A binder for the anti-sigma factor antagonist of Couchioplanes caeruleus faces a chemically mixed site, where helices and loops set acidic, basic and nonpolar side chains close together. The problem is to cover such a surface without stripping water from polar groups that then find no partner. Every structure and outcome described here comes from a model's prediction, and none from experiment.

Target sequence: MTDTEPWAGPSAPPPPASVTVVGTTDALTIAVAGELDAANRVAVHDALHDAIAARSPRHVVIDLAGLSFCDTAGIRVLAGILRQLTVDGTTCHVRKPQPHVARLLRLIPTDAVVVP

Starting minibinder, 75 residues: SRYREIIDRVLADPDLRGDLIAAKEIAKEDPETGARFLARGLSGRFDPESIRAIAEEQLPEYGPEALRLLEEALA

A model of the two together, with the target as the first chain:
């Protein structure tokens, strides 16, 4: 930390992405908003997992309209949730990802349908 | 050399390597968004000079325009 190079030290965590549960047991809608990255990915994973486990839904909609940033660590969390839903026999739609998030989702195979 | 060790570490880390690939793919559609993505993904882990060096060596498709946008995002 005493080096002369301009260096951002250990990063402060970005604001956590918010996870908001909306909908019924049969069509659970979960909105993820804000910025999802390595610093908050565990909290976001746990919130998504717990919301889904508490309701045992047949259909999940993950609404990404408010997700303004997602890096590779964050996209792996989303992809992992989507894969678990497929294993559990739960259908899933992903809605309104911003362009860079949509591109990240295309890099990782999932069974989820992305809706504009 | 210091930059060689940094680049080896980036390429060995699946998340950081994935961020390089994603930054390249995003920049094909939107160079400004790609540059901000890379700056955000690597900030806090590397200083700005190192991030520029990584981009210049590992993202040759990041032409002069994208590199300028990266410098602006790191400032």
């Amino acid at each position: 930390m005493t080096d002369t190079e301009p260096w951002a030290g250990p990063s402060a965590p970005p604001p956590p992405a918010s996870v908001t549960v909306v909908g019924t047991t049969d069509a659970l809608t979960i909105a993820v908003a804000g910025e999802l990255d390595a610093a908050n990915r565990v909290a976001v994973h746990d919130a998504l997992h717990d919301a889904i486990a508490a309701r045992s839904p047949r259909h999940v909609v993950i609404d990404l309209a408010g997700l303004s940033f997602c890096d590779t660590a964050g996209i792996r969390v989303l992809a992992g949730i989507l894969r678990q839903l497929t294993v559990d026999g739960t259908t899933c739609h992903v809605r309104k990802p911003q362009p860079h998030v949509a591109r990240l989702l295309r890099l990782i195979p999932t069974d989820a349908v992305v809706v504009p | 050399s210091r930059y060689r060790e940094i680049i080896d570490r980036v390429l060995a880390d699946p998340d950081l390597r994935g961020d390089l690939i994603a930054a390249k793919e995003i920049a094909k559609e939107d160079p400004e968004t790609g540059a901000r993505f890379l700056a955000r993904g690597l900030s806090g882990r590397f200083d700005p000079e190192s991030i520029r060096a990584i981009a210049e060596e590992q993202l040759p498709e990041y032409g002069p325009e994208a590199l300028r946008l990266l410098e602006e995002a790191l400032a």

Each trial alters the current lead, the best design so far, and is judged against it.

## Trial 1: Asp19Asn

Binder Asp19, in helix 2, has no assignable contacts, because the starting design cannot be placed reliably. Against the target, Asp19Asn makes for a better predicted binder and is kept. Asn19 hydrogen-bonds to target Thr72, with both backbones taking part. Removing a negative charge near target Asp71 plausibly helps.

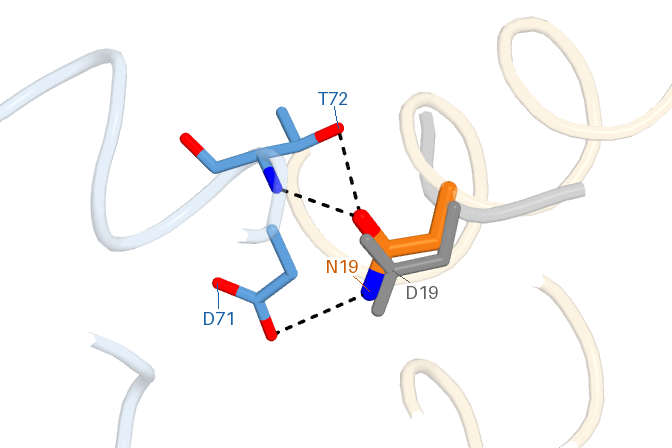
Asp19Asn near target Asp71 and Thr72, with the old side chain gray, the new one orange and target residues blue. Here and below, any dashes link polar atoms that lie close in one sampled model; the description keeps to bonds found in a majority of the models.

## Trial 2: Glu29Lys

Binder Glu29, in helix 2, rests against target Arg103 and forms a salt bridge with it. If Glu29Lys is made, predicted binding goes down, and the change is dropped. The binder's placement becomes uncertain, perhaps because nothing in this design offsets the lost charge pair.

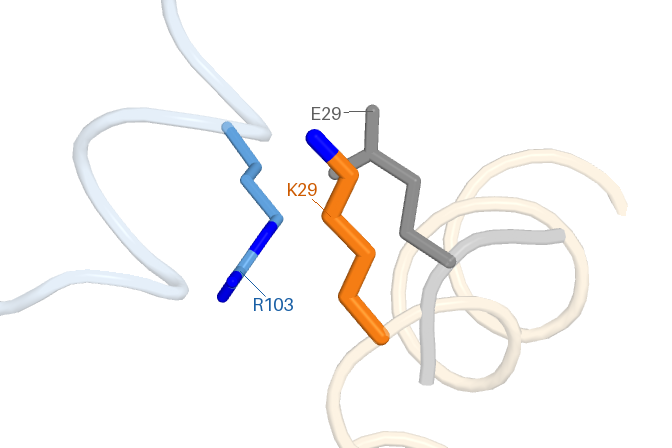
Glu29Lys beside target Arg103.

## Trial 3: Gly18Tyr

Binder Gly18, in helix 2, hydrogen-bonds through its backbone to target Thr72. Were the binder to take on Gly18Tyr, the expected result would be a loss of binding, so glycine stays. No dependable complex emerges, and the ring may be too bulky so close to the target.

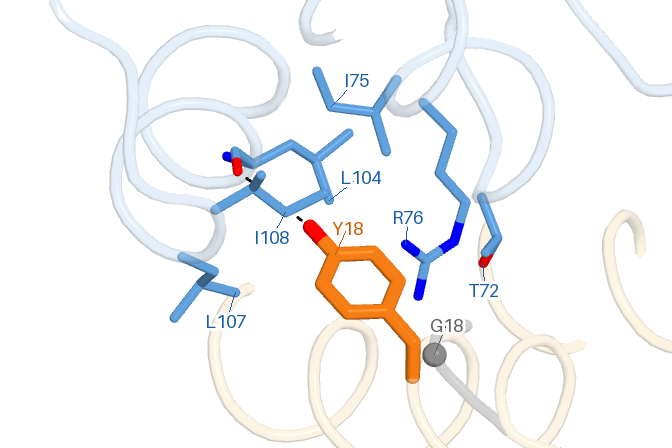
Gly18Tyr among target Thr72, Ile75, Arg76, Leu104, Leu107 and Ile108.

## Trial 4: Asp47Glu

Asp47, in a binder loop, lies against target Trp7. With Asp47Glu, binding drops, per the model, and the current lead stands. The variant has no clear docking position. Since charge is conserved, side-chain length may matter to this loop.

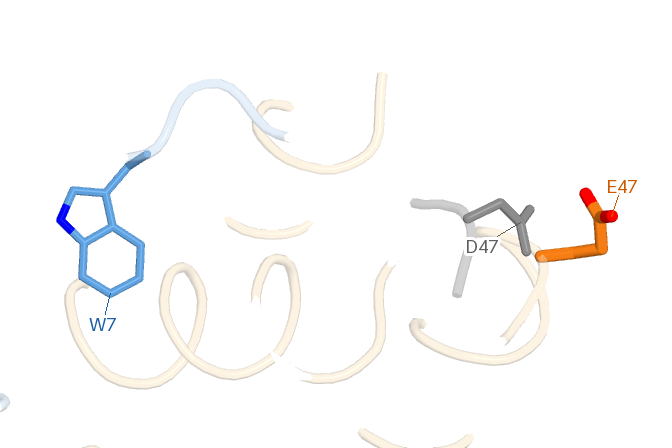
Asp47Glu beside target Trp7.

## Trial 5: Phe46Pro

Phe46, in the same binder loop, only grazes target Trp7. Phe46Pro makes for a worse predicted binder and is discarded. The complex is no longer well defined. So faint a contact explains little, but proline may distort the loop.

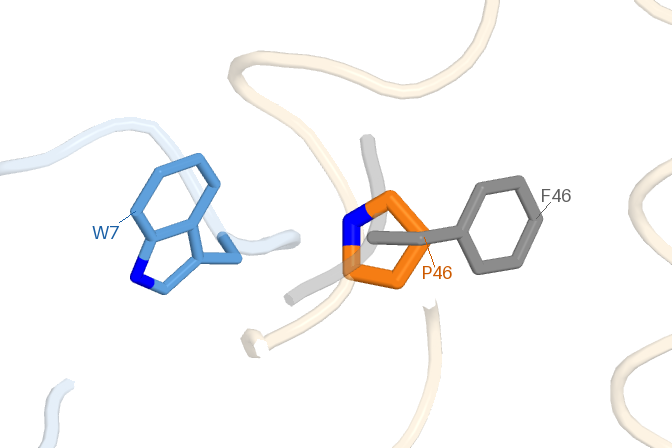
Phe46Pro near target Trp7, with the variant laid onto the earlier pose.

## Trial 6: Pro48Tyr

Binder Pro48, at the start of helix 4, also leans on target Trp7. If Pro48Tyr is introduced, computed binding goes down, and proline is retained. The model cannot settle on a placement, possibly because proline's rigidity helps shape the turn into the helix.

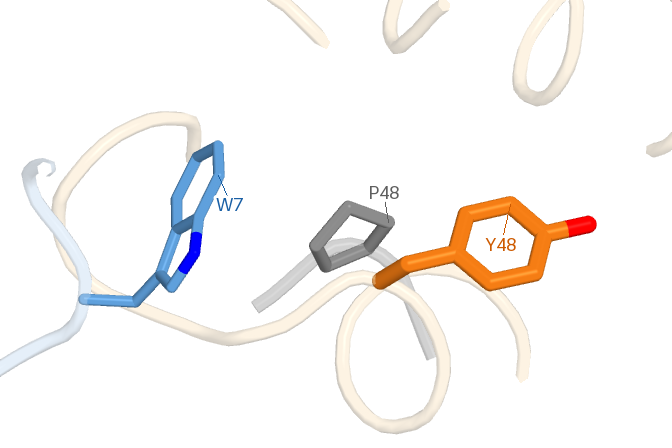
Pro48Tyr near target Trp7, with the variant superposed on the earlier pose.

## Trial 7: Arg40Met

Binder Arg40, in helix 3, forms a salt bridge with target Glu35 and lies against target Phe69. Adopting Arg40Met would bring a predicted loss of binding, so arginine remains. The variant's contacts cannot be assigned. Methionine offers a long nonpolar chain but no charge, which suggests that the salt bridge matters.

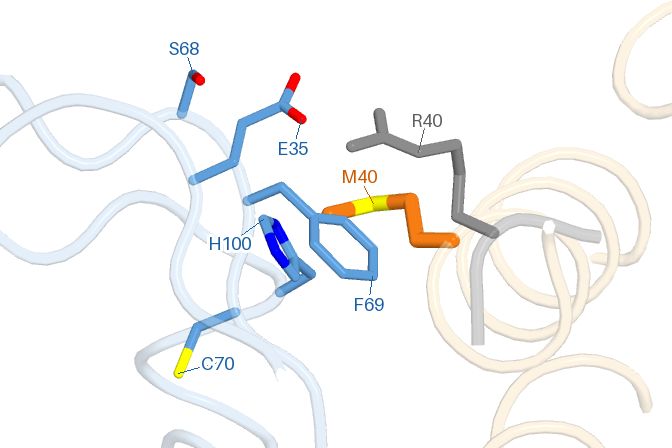
Arg40Met with target Glu35, Ser68, Phe69, Cys70 and His100.

## Trial 8: Ile26Val

Binder Ile26, in helix 2, sits against target His100. With Ile26Val, binding drops sharply, per the model, and the change is rejected. No trustworthy pose remains. Valine is just one carbon smaller, so packing here may depend on isoleucine's full reach.

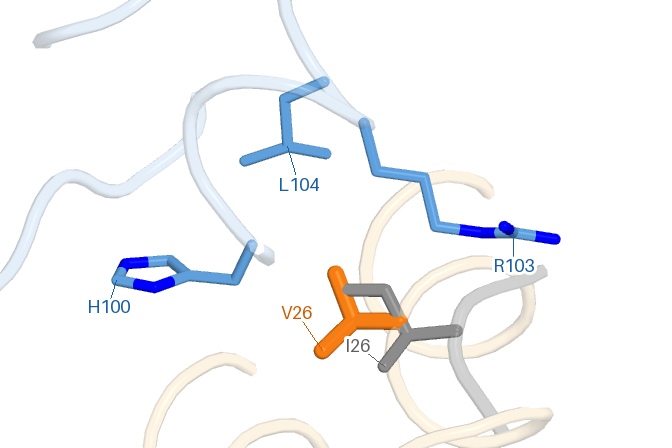
Ile26Val with target His100, Arg103 and Leu104.

## Trial 9: Pro31Ile

Binder Pro31, at the start of helix 3, makes no lasting contact with the target. Pro31Ile makes for a better modelled binder and joins the current lead. Ile31 has no regular target partner either, so contacts do not explain the gain.

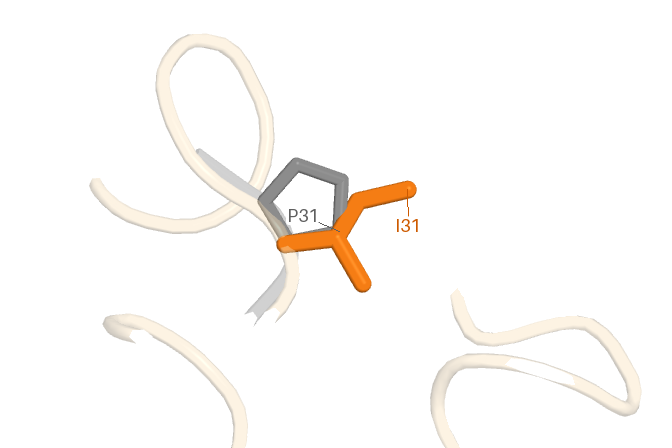
Pro31Ile, with the old binder laid onto the new pose and no target residue close enough to draw.

## Trial 10: Gly41Ser

Binder Gly41, in helix 3, just brushes target Phe69. If Gly41Ser is made, predicted binding goes up greatly, and the change is carried forward. Ser41 lightly touches target Phe69 and Asp71, while binder Pro48 leaves target Trp7. These faint contacts hardly account for the gain, though replacing flexible glycine may steady the helix.

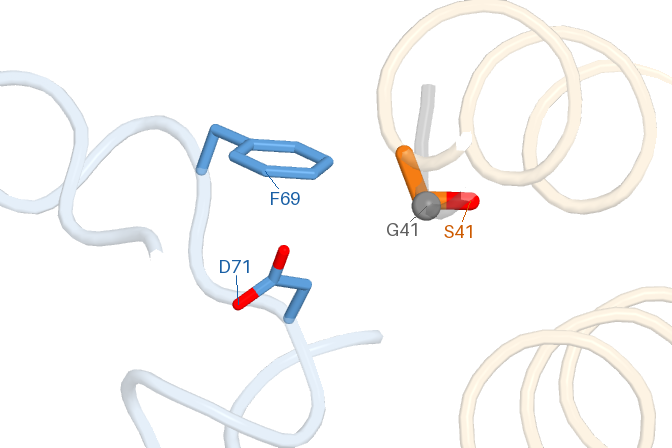
Gly41Ser beside target Phe69 and Asp71.

## Trial 11: Gly18Ser, Ile21Asp and Glu29Lys

In binder helix 2, the Gly18 backbone hydrogen-bonds to target Thr72, Ile21 has no consistent target partner, and Glu29 lies against target Arg103 while forming salt bridges with it and Arg106. Were the binder to take on Gly18Ser, Ile21Asp and Glu29Lys together, the expected result would be improved binding. All three are kept.

The pose shifts. Ser18 hydrogen-bonds to target Thr72 and Arg76, Asp21 finds no steady partner, and Lys29 keeps only the packing against Arg103. Binder Asn19 gains a hydrogen bond to target Asp71 but loses the one from its own backbone to Thr72. Binder Ile26 moves from target His100 to Leu104, binder Thr33 meets target Pro99, and binder Asp15 leaves target Ala73. The new contacts may offset the lost salt bridges, but no single change can be credited, and Glu29Lys alone fares worse in trial 2.

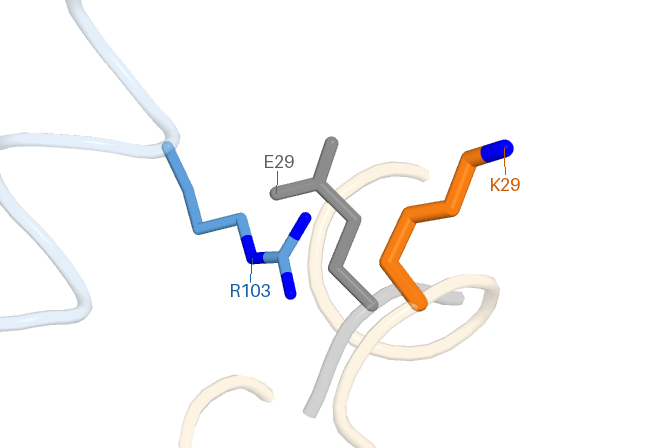
Glu29Lys beside target Arg103, with the old binder laid onto the new pose.

## Trial 12: Glu56Arg

Binder Glu56, in helix 4, has no persistent target contact. With Glu56Arg, binding holds about steady, per the model, and the current lead is unchanged. Arg56 also lacks a target partner, which probably explains why the charge reversal is tolerated.

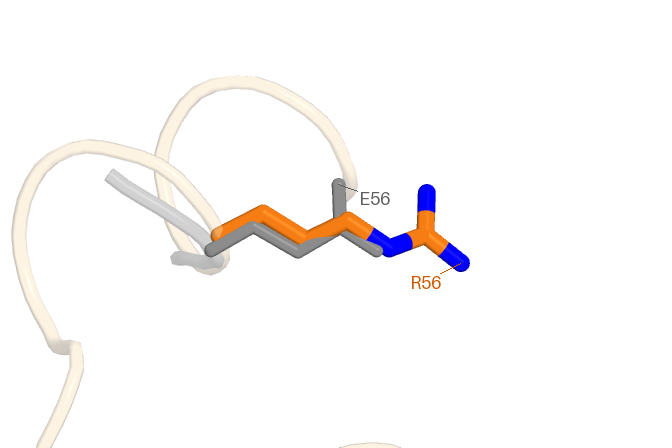
Glu56Arg, with the old binder superposed on the new pose and no target residue within drawing range.

## Trial 13: Pro60Ser

Binder Pro60, further along helix 4, does not steadily engage the target. Pro60Ser makes for a better predicted binder and is adopted. Ser60 gains no target contact, but binder Asp30 forms a salt bridge with target Arg103 as binder Lys29 withdraws from it. The effect is presumably indirect, perhaps through helix geometry.

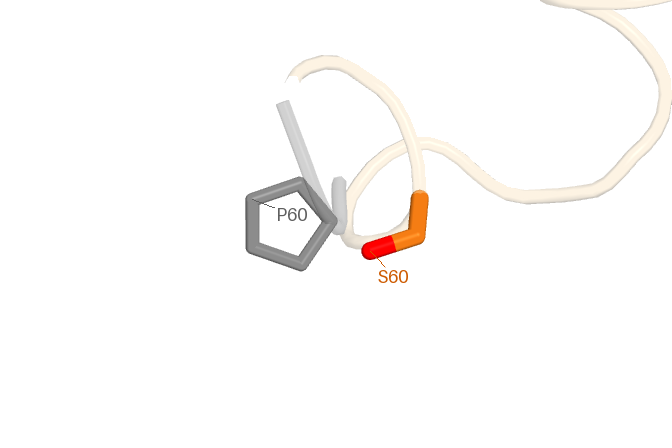
Pro60Ser, with no target residue near enough to show.

## Trial 14: Phe37Val

Binder Phe37, in helix 3, nestles among target Phe69, Asp71, His100 and Leu104. If Phe37Val is made, computed binding goes down steeply, so phenylalanine stays. Val37 reaches only His100. Binder Asp30 and Thr33 come to rest on target Arg103, and Thr33 leaves target Pro99. Valine probably underfills the space that the ring occupies.

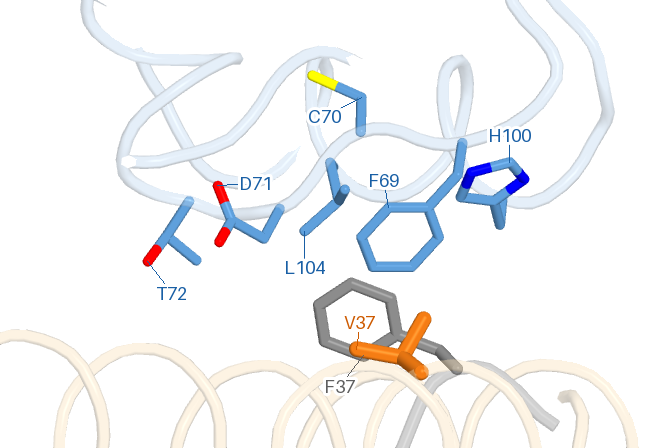
Phe37Val among target Phe69, Cys70, Asp71, Thr72, His100 and Leu104.

## Trial 15: Leu20Phe

Binder Leu20, in helix 2, has no sustained contact with the target. Taking on Leu20Phe would mean a large predicted loss of binding, and leucine is retained. Phe20 has none either, so contacts offer no explanation. The larger ring might crowd the binder's own fold.

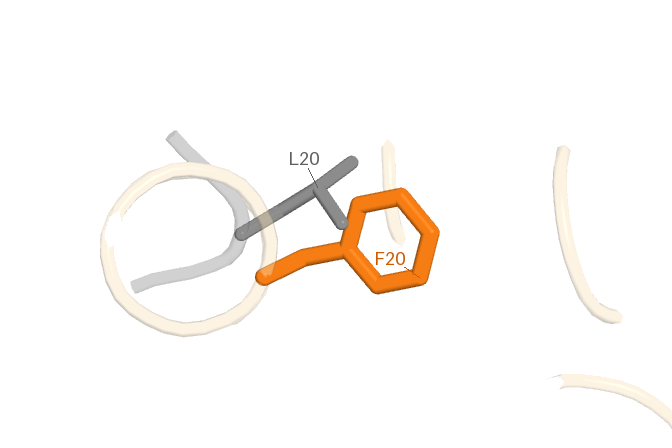
Leu20Phe, with no target residue close enough to appear.

## Trial 16: Phe37His

This change replaces the binder ring lying against target Phe69, Asp71, His100 and Leu104. With Phe37His, binding drops heavily, per the model, and the current lead stands. The pose shifts, His37 keeps all these partners except His100, and binder Thr33 loses target Pro99. Together with the valine result, this suggests a need for a side chain both large and nonpolar.

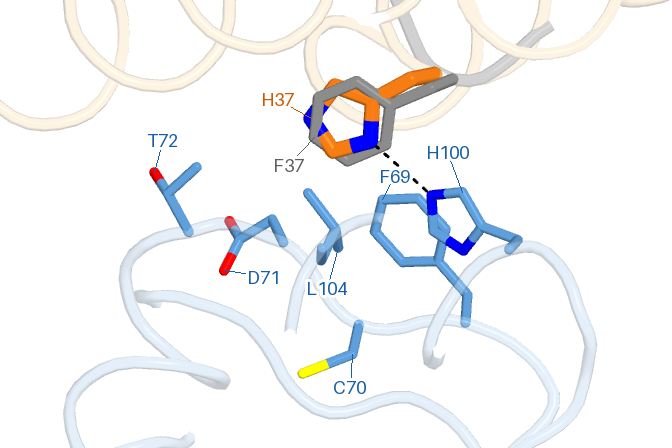
Phe37His among target Phe69, Cys70, Asp71, Thr72, His100 and Leu104, with the old binder laid onto the new pose.

## What the predictions favor

The best design is that of trial 13, carrying Gly18Ser, Asp19Asn, Ile21Asp, Glu29Lys, Pro31Ile, Gly41Ser and Pro60Ser. It has a confidently modelled interface and is predicted to bind far better than the start.

Final sequence: SRYREIIDRVLADPDLRSNLDAAKEIAKKDIETGARFLARSLSGRFDPESIRAIAEEQLSEYGPEALRLLEEALA

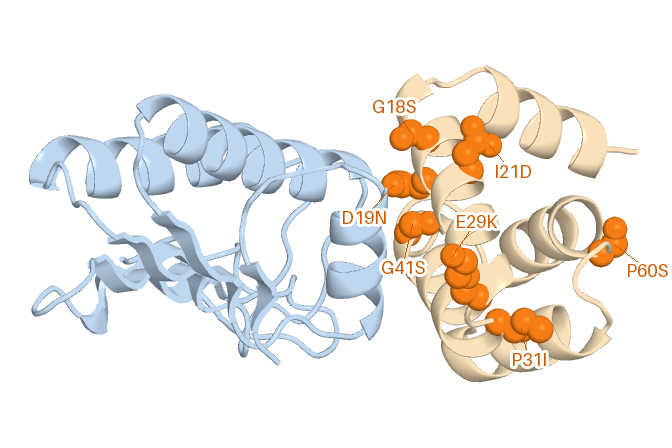
The final complex, with the target pale blue, the binder pale orange and side chains that differ from the start as orange spheres.

The predictions favor a well-filled nonpolar center, with binder Phe37 against target Phe69, Asp71, His100 and Leu104, and binder Ile26 against target Arg103 and Leu104. Binder Thr33 extends the packing to target Pro99 and His100, and binder Glu25 to target Leu107.

Around this center they favor matched polar groups. Small, neutral Ser18 and Asn19 on the binder supply hydrogen bonds to target Asp71, Thr72 and Arg76. Basic binder Arg40 pairs with target Glu35, and acidic binder Asp30 with target Arg103. Elsewhere in the binder, serine is preferred at 41 and 60, and isoleucine at 31.

The binder changes to avoid are a smaller or more polar residue at 37, a shorter one at 26, an acid at 19, loss of charge at 40, aromatic bulk at 18 or 20, and an unaccompanied charge reversal at 29. Positions 46 to 48 are also best left alone, although they are tested only in an early lead.